# Nanobody design against an OmpA family protein

The target is an OmpA family protein from an unclassified Roseateles.

Target sequence: MKYLTRFLLPLLLLLLAACQQLPPAPSAAPPRWTEAQVQALRSLGFSSEDGEEWSLNLAASLLFDFDSERLKPQQMQQLEQVGRTLAGVGVPGLRIEGHSDNVGDADYNRRLSLRRAGSVAQALAAAGLQADKLPTQGFGSAKPIADNASESGRAQNRRVVLIAPSL

Starting nanobody, numbered sequentially: QVQLQESGGGLVQPGGSLRLSCAASGSSISLYRVGWYRQAPGKQREPVAISSRRGTTYYAEPVKGRFTISRDNAQNKVYLQMNSLKPEDTAVYYCWLRRSVTEESSWGQGTQVTVSS

Folding the sequences together gives this model.
């Protein structure tokens, strides 16, 4: 009788402790872009399918001369304005991707596309976005968005993409 | 390559309902944004309903409250429940998926929805 009561009481307290666990905290809703951030992204020409990931495609022929990673002066100023506007509404950063068509050496195109992404990141960083919040990648021809068989498609593939990733 | 096949379209009276289904093969839809686009005669293809990878849903303004997108990752299917259908909903409906804004979209062949008395 005494020993059975002693064992049952600790077991009951363990069961009561397990039954008294608070419900798990509700999953926090994913953070969302503010209305001001959305307005700024749209006004700069960014688009999104799901309101969570935003992108802006910049044609390489608008940004650079042939076979160059040097930004044209007017385009550098426009990128600085993009950076200033996005920093002003608290956009934390952008991912910058360089892309090419499939013409020429694949390794060279990958390296040039990375240097081009870097030039764009530098212009954005000069305007108020932090450099460590502007990761760059160069994909060369690995991620086409249009048919490389036509010049119109190749022109679309030669681009730098600014990405505001899902928060 | 992901391949998409729609079904469940047809002719329906105004105020009726349809449920579209999209079967995916070649990859798990859990890796993708998925959705439905539509194209009426003489118009550009437009988004109707999108489900993000995190399960957040987005609807075009004309269909809010009437249409519901859902996904079944285990069966690799995407659904569109369409209620209170109107003649302006008449279009070819396309299943769509995309991993990232820097990758190509995948499209189904489309299924016709006609809302007519």
């Amino acid at each position: 009788m005494k020993y059975l009561t002693r064992f049952l009481l600790p077991l009951l307290l363990l069961l009561l402790a397990a039954c008294q666990q608070l419900p798990p905290a509700p999953s926090a809703a994913p953070p969302r872009w503010t209305e001001a951030q959305v307005q700024a992204l749209r006004s700069l020409g960014f688009s999104s399918e799901d309101g969570e990931e935003w992108s802006l495609n910049l044609a390489a022929s608008l940004l650079f001369d042939f076979d160059s990673e040097r930004l044209k002066p007017q385009q550098m100023q426009q990128l600085e304005q993009v950076g200033r506007t996005l920093a002003g509404v608290g956009v934390p950063g952008l991912r910058i991707e360089g892309h090419s068509d499939n013409v020429g050496d694949a390794d060279y195109n990958r390296r040039l596309s990375l240097r081009r992404a870097g030039s764009v990141a530098q212009a954005l960083a000069a305007a108020g976005l932090q450099a460590d919040k502007l990761p760059t990648q160069g994909f060369g021809s690995a991620k086409p968005i249009a048919d490389n068989a036509s010049e119109s498609g190749r022109a679309q593939n030669r681009r730098v993409v600014l990405i505001a990733p899902s928060l | 390559q992901v391949q998409l096949q729609e079904s469940g379209g047809g002719l329906v009276q105004p105020g009726g309902s349809l449920r579209l289904s999209c079967a995916a093969s070649g990859s798990s839809i859990s890796l993708y944004r998925v959705g439905w686009y539509r194209q009426a005669p003489g118009k550009q293809r437009e988004p109707v309903a999108i489900s993000s990878r995190r399960g957040t849903t987005y609807y075009a303004e004309p269909v809010k409250g009437r249409f519901t997108i859902s996904r079944d990752n285990a069966q690799n299917k995407v659904y569109l429940q369409m209620n209170s259908l109107k003649p302006e909903d008449t279009a070819v409906y396309y299943c769509w998926l995309r991993r990232s804004v820097t990758e190509e979209s995948s499209w189904g062949q489309g299924t016709q929805v006609t809302v007519s008395s």

All structures and binding effects described here are computed rather than measured.

Round 1. R98L replaces a CDR3 arginine that lies against target E49 and forms a salt bridge with it. If this replacement is made, binding is likely to be poorer. The variant has no reliable modelled position on the target, plausibly because leucine cannot pair with the carboxylate. The starting design remains the reference, the best design so far.

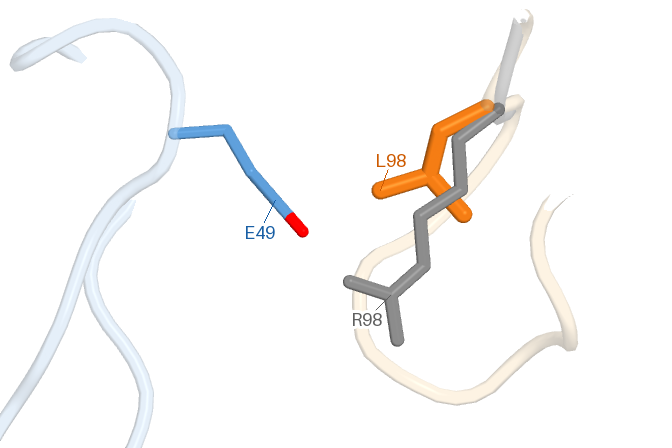
R98L laid onto the reference pose near target E49, with the old side chain gray, the new one orange and target residues blue. Each close-up shows one of several predicted models, with close polar atoms joined by dashes; the description keeps to bonds found in a majority of the models.

Round 2. R33K changes a CDR1 arginine that contacts target D50 and E53 and pairs with their charges. With the reference as the baseline, it greatly raises predicted affinity. K33 forms salt bridges with E49 and E53 while still touching D50. Elsewhere, binder S52 meets target E52, binder R54 and S100 gain hydrogen bonds to the target's P31 backbone and E53 respectively, and binder T102 loses contact with target I163. The compact lysine tip may fit this acidic loop better than a broad guanidinium group. This becomes the reference.

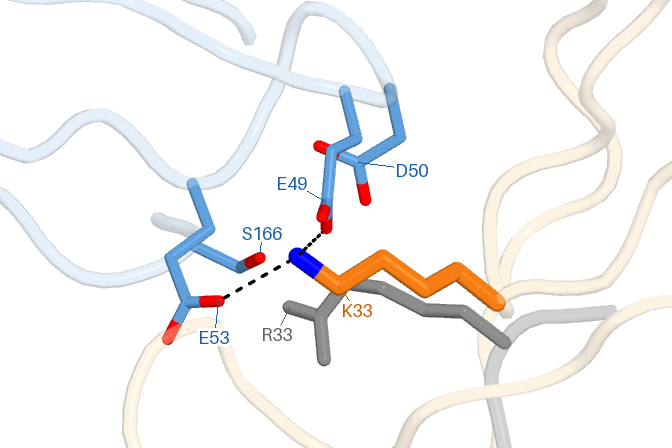
R33K with target E49, D50, E53 and S166.

Round 3. S100T adds a methyl group to a CDR3 serine that hydrogen-bonds to target E53. The bottom line is much poorer predicted binding. No dependable bound arrangement emerges, which suggests that the site has little room for a branched side chain, even one that keeps the hydroxyl.

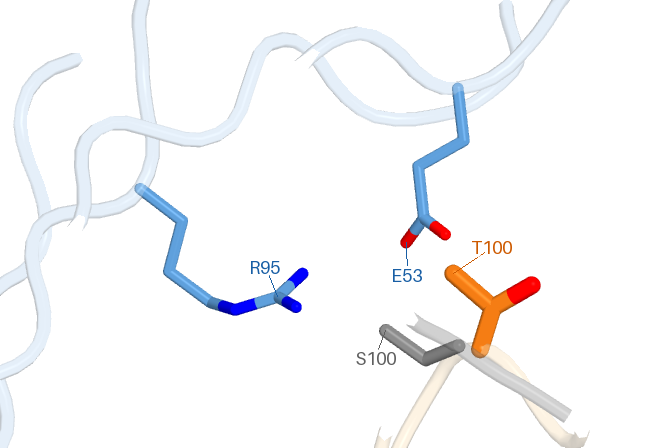
S100T laid onto the reference pose beside target E53 and R95.

Round 4. E103R reverses the charge of a CDR3 glutamate that forms a salt bridge with target K143. Modelling suggests that the binder loses a great deal of affinity. Its placement becomes uncertain, probably because an attraction to the lysine turns into repulsion.

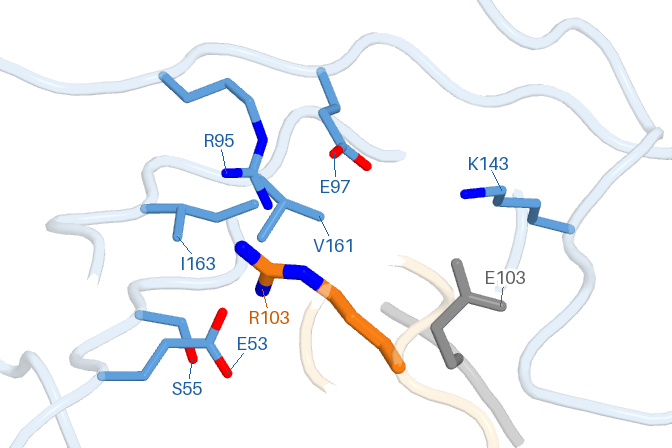
E103R laid onto the reference pose, with target residues including R95, E97 and K143.

Round 5. S100Y puts an aromatic ring in place of the CDR3 serine bonded to target E53. With this replacement, binding is likely to be far poorer. The modelled complex is too uncertain to show new contacts. As with threonine, extra bulk may keep the hydroxyl from sitting where serine holds it.

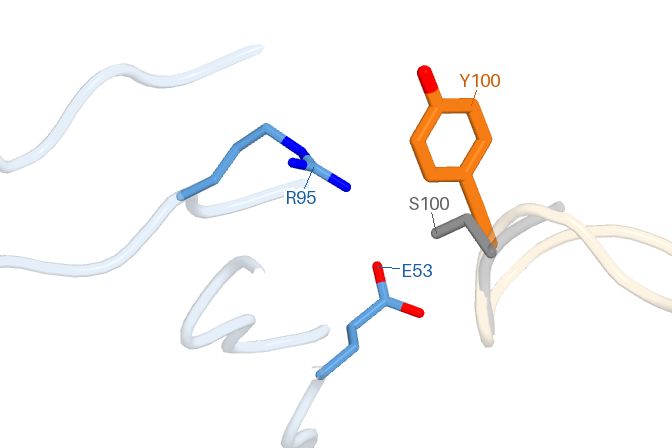
S100Y laid onto the reference pose beside target E53 and R95.

Round 6. T102R replaces a CDR3 threonine that hydrogen-bonds to target E97 and rests against E97 and V161, both in strands. Relative to the reference, it sharply lowers predicted affinity. No convincing binding geometry is found. Arginine could in principle pair with E97, but it is probably too long for a position so close to the strand surface.

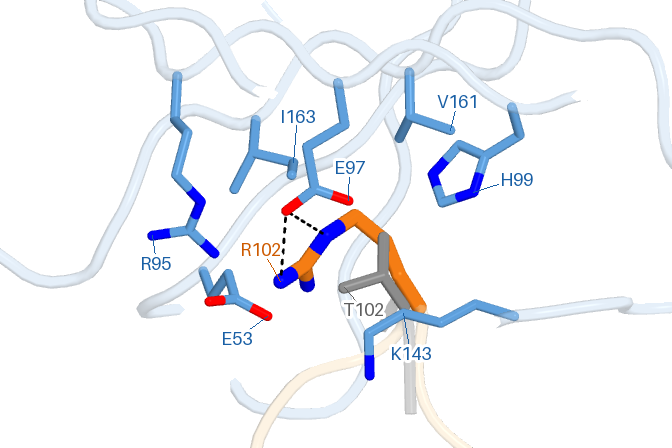
T102R with target residues including R95, E97, H99 and V161.

Round 7. I50Y changes a CDR2 isoleucine that sits against target E49 and D50. The predicted result is much poorer binding. The variant cannot be placed with confidence, perhaps because the larger, rigid ring crowds the target's acidic loop.

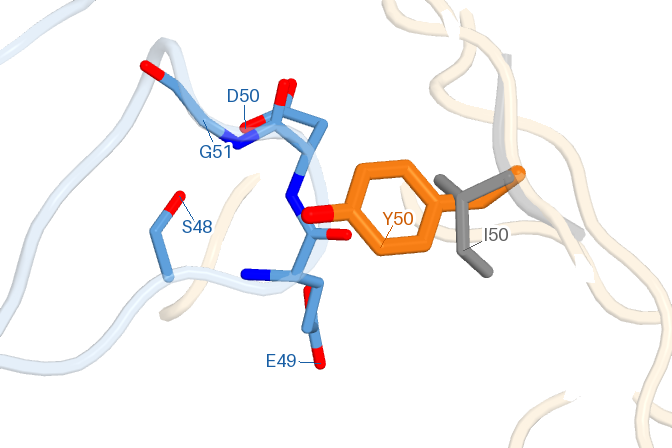
I50Y laid onto the reference pose near target S48, E49, D50 and G51.

Round 8. R99P replaces a CDR3 arginine that has no persistent contact with the target. Modelling suggests that the binder loses affinity. Proline makes no lasting contact either. Binder V101 and T102 gain contact with target I163, but hydrogen bonds disappear from binder R54, T56 and S100 to the target's P31 backbone, R32 and E53 respectively. Proline's restricted backbone may reshape CDR3 and shift how the whole binder sits.

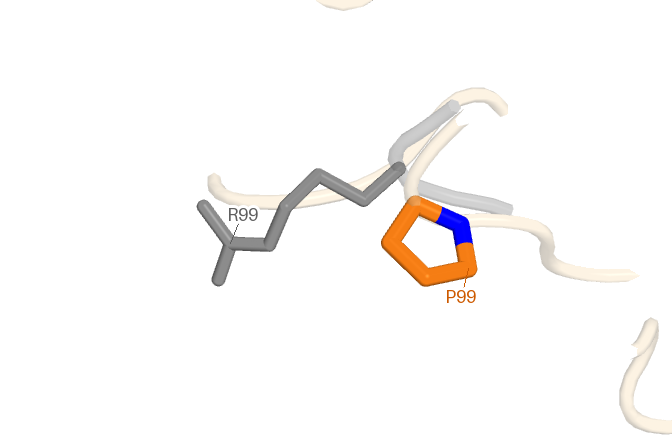
R99P, with no target residue close enough to be drawn.

Round 9. Y58V shortens a CDR2 tyrosine that touches target D50 and G51 and hydrogen-bonds to the D50 backbone. If it is made, binding is likely to be better. V58 keeps only the packing against D50, while nearby binder T56 gains contact with target E52. A smaller side chain may let CDR2 settle closer, though the contacts do not fully explain why this outweighs the lost hydrogen bond. The reference now carries R33K and Y58V.

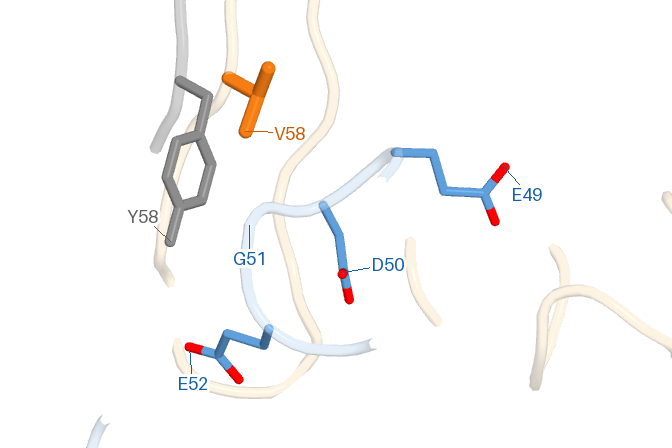
Y58V with target E49, D50, G51 and E52.

Round 10. S100T is tried on this reference, where the serine hydrogen-bonds to target R95 as well as E53. Against that baseline, it greatly lowers predicted affinity. Again the binder finds no well-defined position, consistent with a methyl group disturbing a tight polar site.

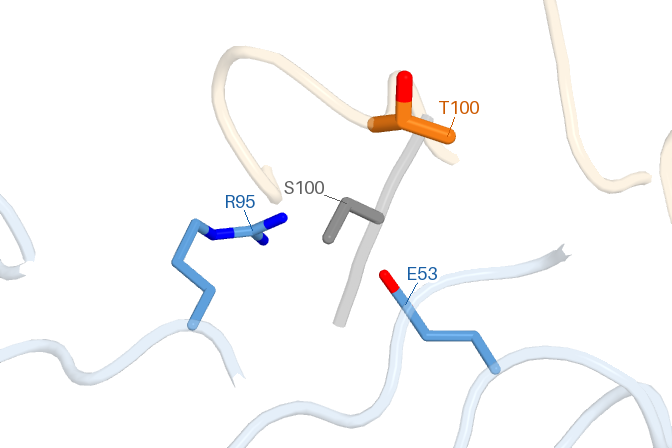
S100T laid onto the pose of the Y58V reference, with target E53 and R95.

Round 11. E103S exchanges the CDR3 glutamate paired with target K143 for a small, neutral residue. The bottom line is far poorer predicted binding. S103 makes no sustained contact with the target. Together with E103R, this suggests that the negative charge itself is valuable, since removing it is costly even without introducing repulsion.

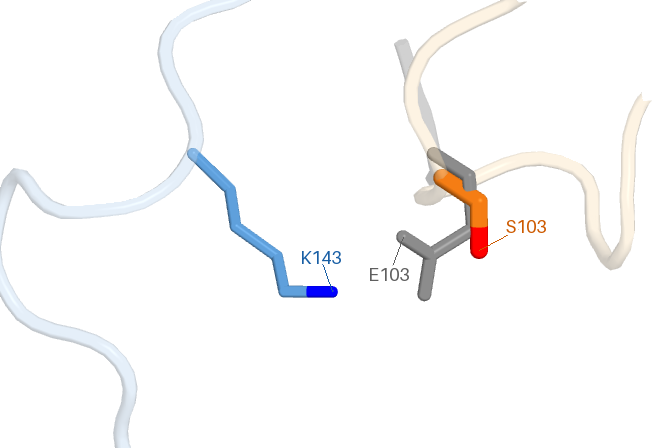
E103S with target K143.

Round 12. E103D shortens that same partner of target K143 by a methylene group. Modelling suggests that the binder gains affinity. D103 keeps the salt bridge and no other contact changes, so the contacts alone do not explain the gain. A shorter acid may give up less flexibility when it pairs with the lysine. E103D joins R33K and Y58V in the reference.

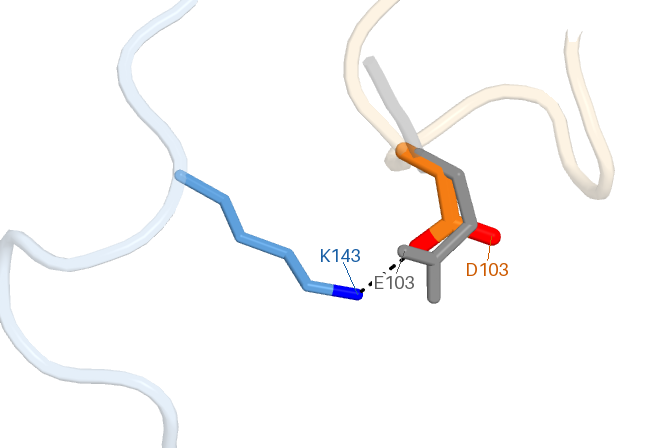
E103D with target K143.

Round 13. S100T is now made alongside D103, replacing a serine still bonded to target E53 and R95. With threonine here, binding is likely to be much poorer. The bound arrangement is once more unresolved. The same result in three backgrounds points to a local need for serine's small size.

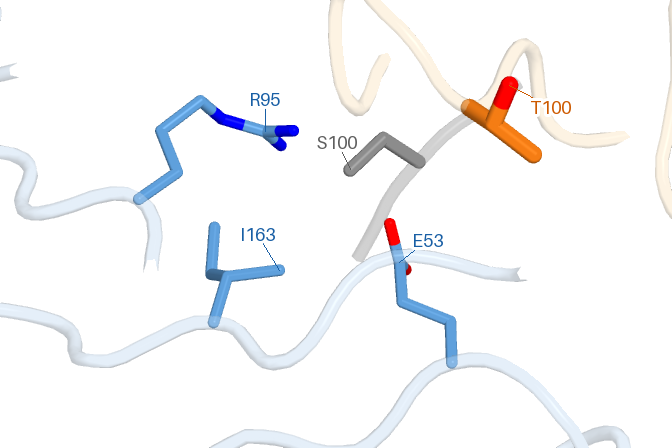
S100T laid onto the pose of the E103D reference, with target E53, R95 and I163.

Round 14. S52T changes a CDR2 serine that touches target D50 and E52 and hydrogen-bonds to the latter. Compared with the reference, it lowers predicted affinity. T52 preserves those interactions, but binder K33 loses its close packing with target E49, D50 and E53 while gaining a salt bridge to D50. The added bulk may nudge the acidic loop out of its fit around the lysine.

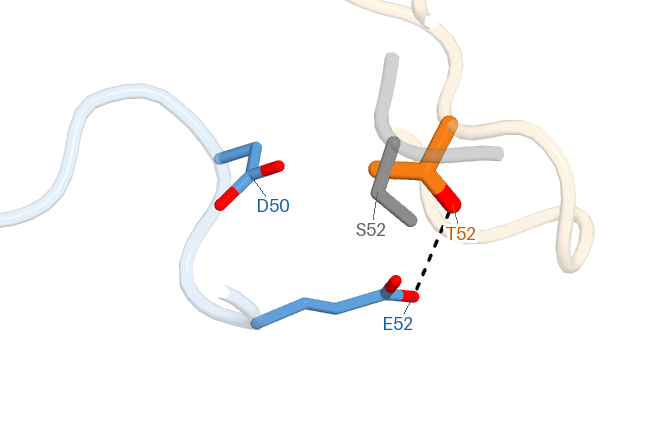
S52T with target D50 and E52.

Round 15. V101E replaces a CDR3 valine that lies against target E53 and I163 and whose backbone hydrogen-bonds to E53. The predicted result is far poorer binding. No trustworthy complex emerges. A carboxylate here would probably be repelled by E53 and be a poor match for the nonpolar I163.

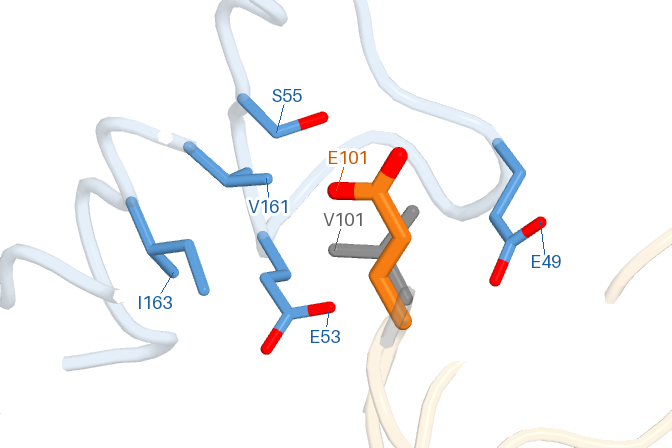
V101E laid onto the reference pose, with target residues including E53, S55 and I163.

Round 16. S52E puts an acid in place of the CDR2 serine that contacts target D50 and E52. Modelling suggests that the binder loses affinity. The new glutamate still touches both, but it hydrogen-bonds to target S166 instead of target E52 and brings its negative charge close to D50. Binder K33 gains a salt bridge to D50 and loses packing with target E53. Binder R54 loses packing with target E52, though it also escapes the like charge of target R32. As with threonine, a larger residue seems to unsettle its neighbours, and repulsion may add to the cost.

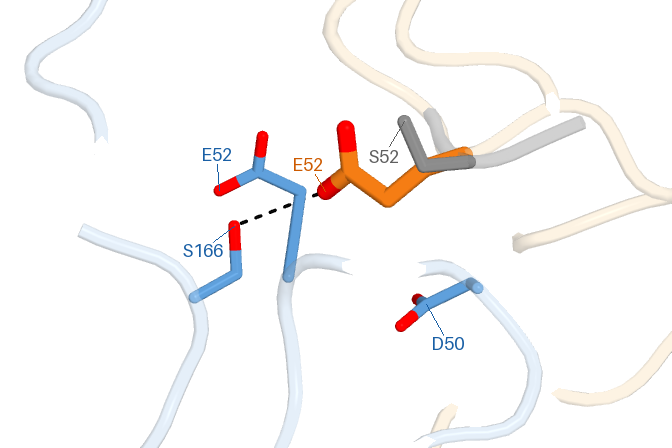
Binder S52E with target D50, E52 and S166.

Round 17. K33R restores arginine in CDR1, where lysine touches target E49, D50 and E53 and forms salt bridges with E49 and E53. If it is made, binding is likely to be poorer. R33 pairs with D50 and E53 and leaves E49. Binder R54 loses its hydrogen bond to the target's P30 backbone, and binder V101 loses packing with E53. This agrees with round 2 and suggests that the placement of the positive charge matters.

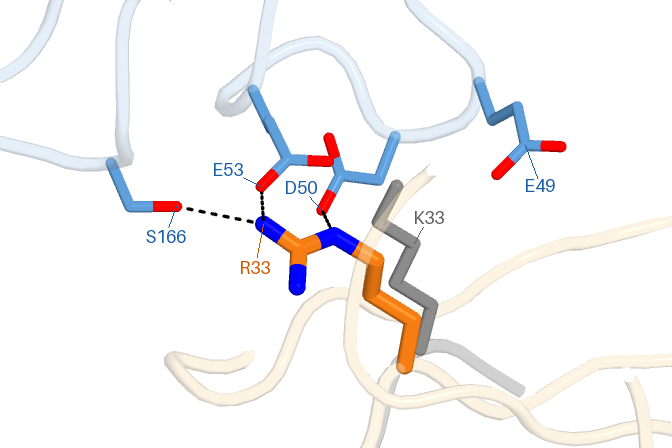
K33R with target E49, D50, E53 and S166.

The best design is the reference from round 12, which carries R33K, Y58V and E103D. It is predicted to bind far better than the starting nanobody, and its interface is modelled with confidence.

Final sequence: QVQLQESGGGLVQPGGSLRLSCAASGSSISLYKVGWYRQAPGKQREPVAISSRRGTTVYAEPVKGRFTISRDNAQNKVYLQMNSLKPEDTAVYYCWLRRSVTDESSWGQGTQVTVSS

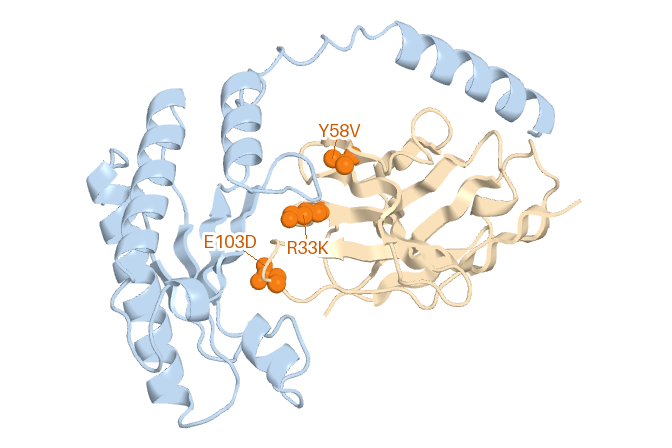
The final complex, with the target pale blue, the binder pale orange and the side chains changed by R33K, Y58V and E103D as orange spheres.

The predictions favor a binder that meets the target's acidic loop, E49 to E53, with well-placed positive charges and compact neighbours. Lysine is preferred to arginine at binder position 33, and R98 is worth keeping as a partner for target E49. In CDR2, the smaller option does better at positions 50, 52 and 58, giving isoleucine, serine and valine. Binder R54 and T56 engage target E52 and the loop from P30 to R32, and binder W96 rests against target E49, but alternatives at these positions are untested.

Where CDR3 meets the target's strands and nearby loops, the predictions favor serine at 100 for hydrogen bonds to target E53 and R95, nonpolar valine at 101 against target I163, and short, polar threonine at 102 beside target E97. Position 103 calls for an acid facing target K143, preferably aspartate. They disfavor added bulk at binder positions 50, 52, 100 and 102, acids at 52 and 101, loss of the charge at 98 or 103, and proline at 99, even though that residue has no lasting contact of its own.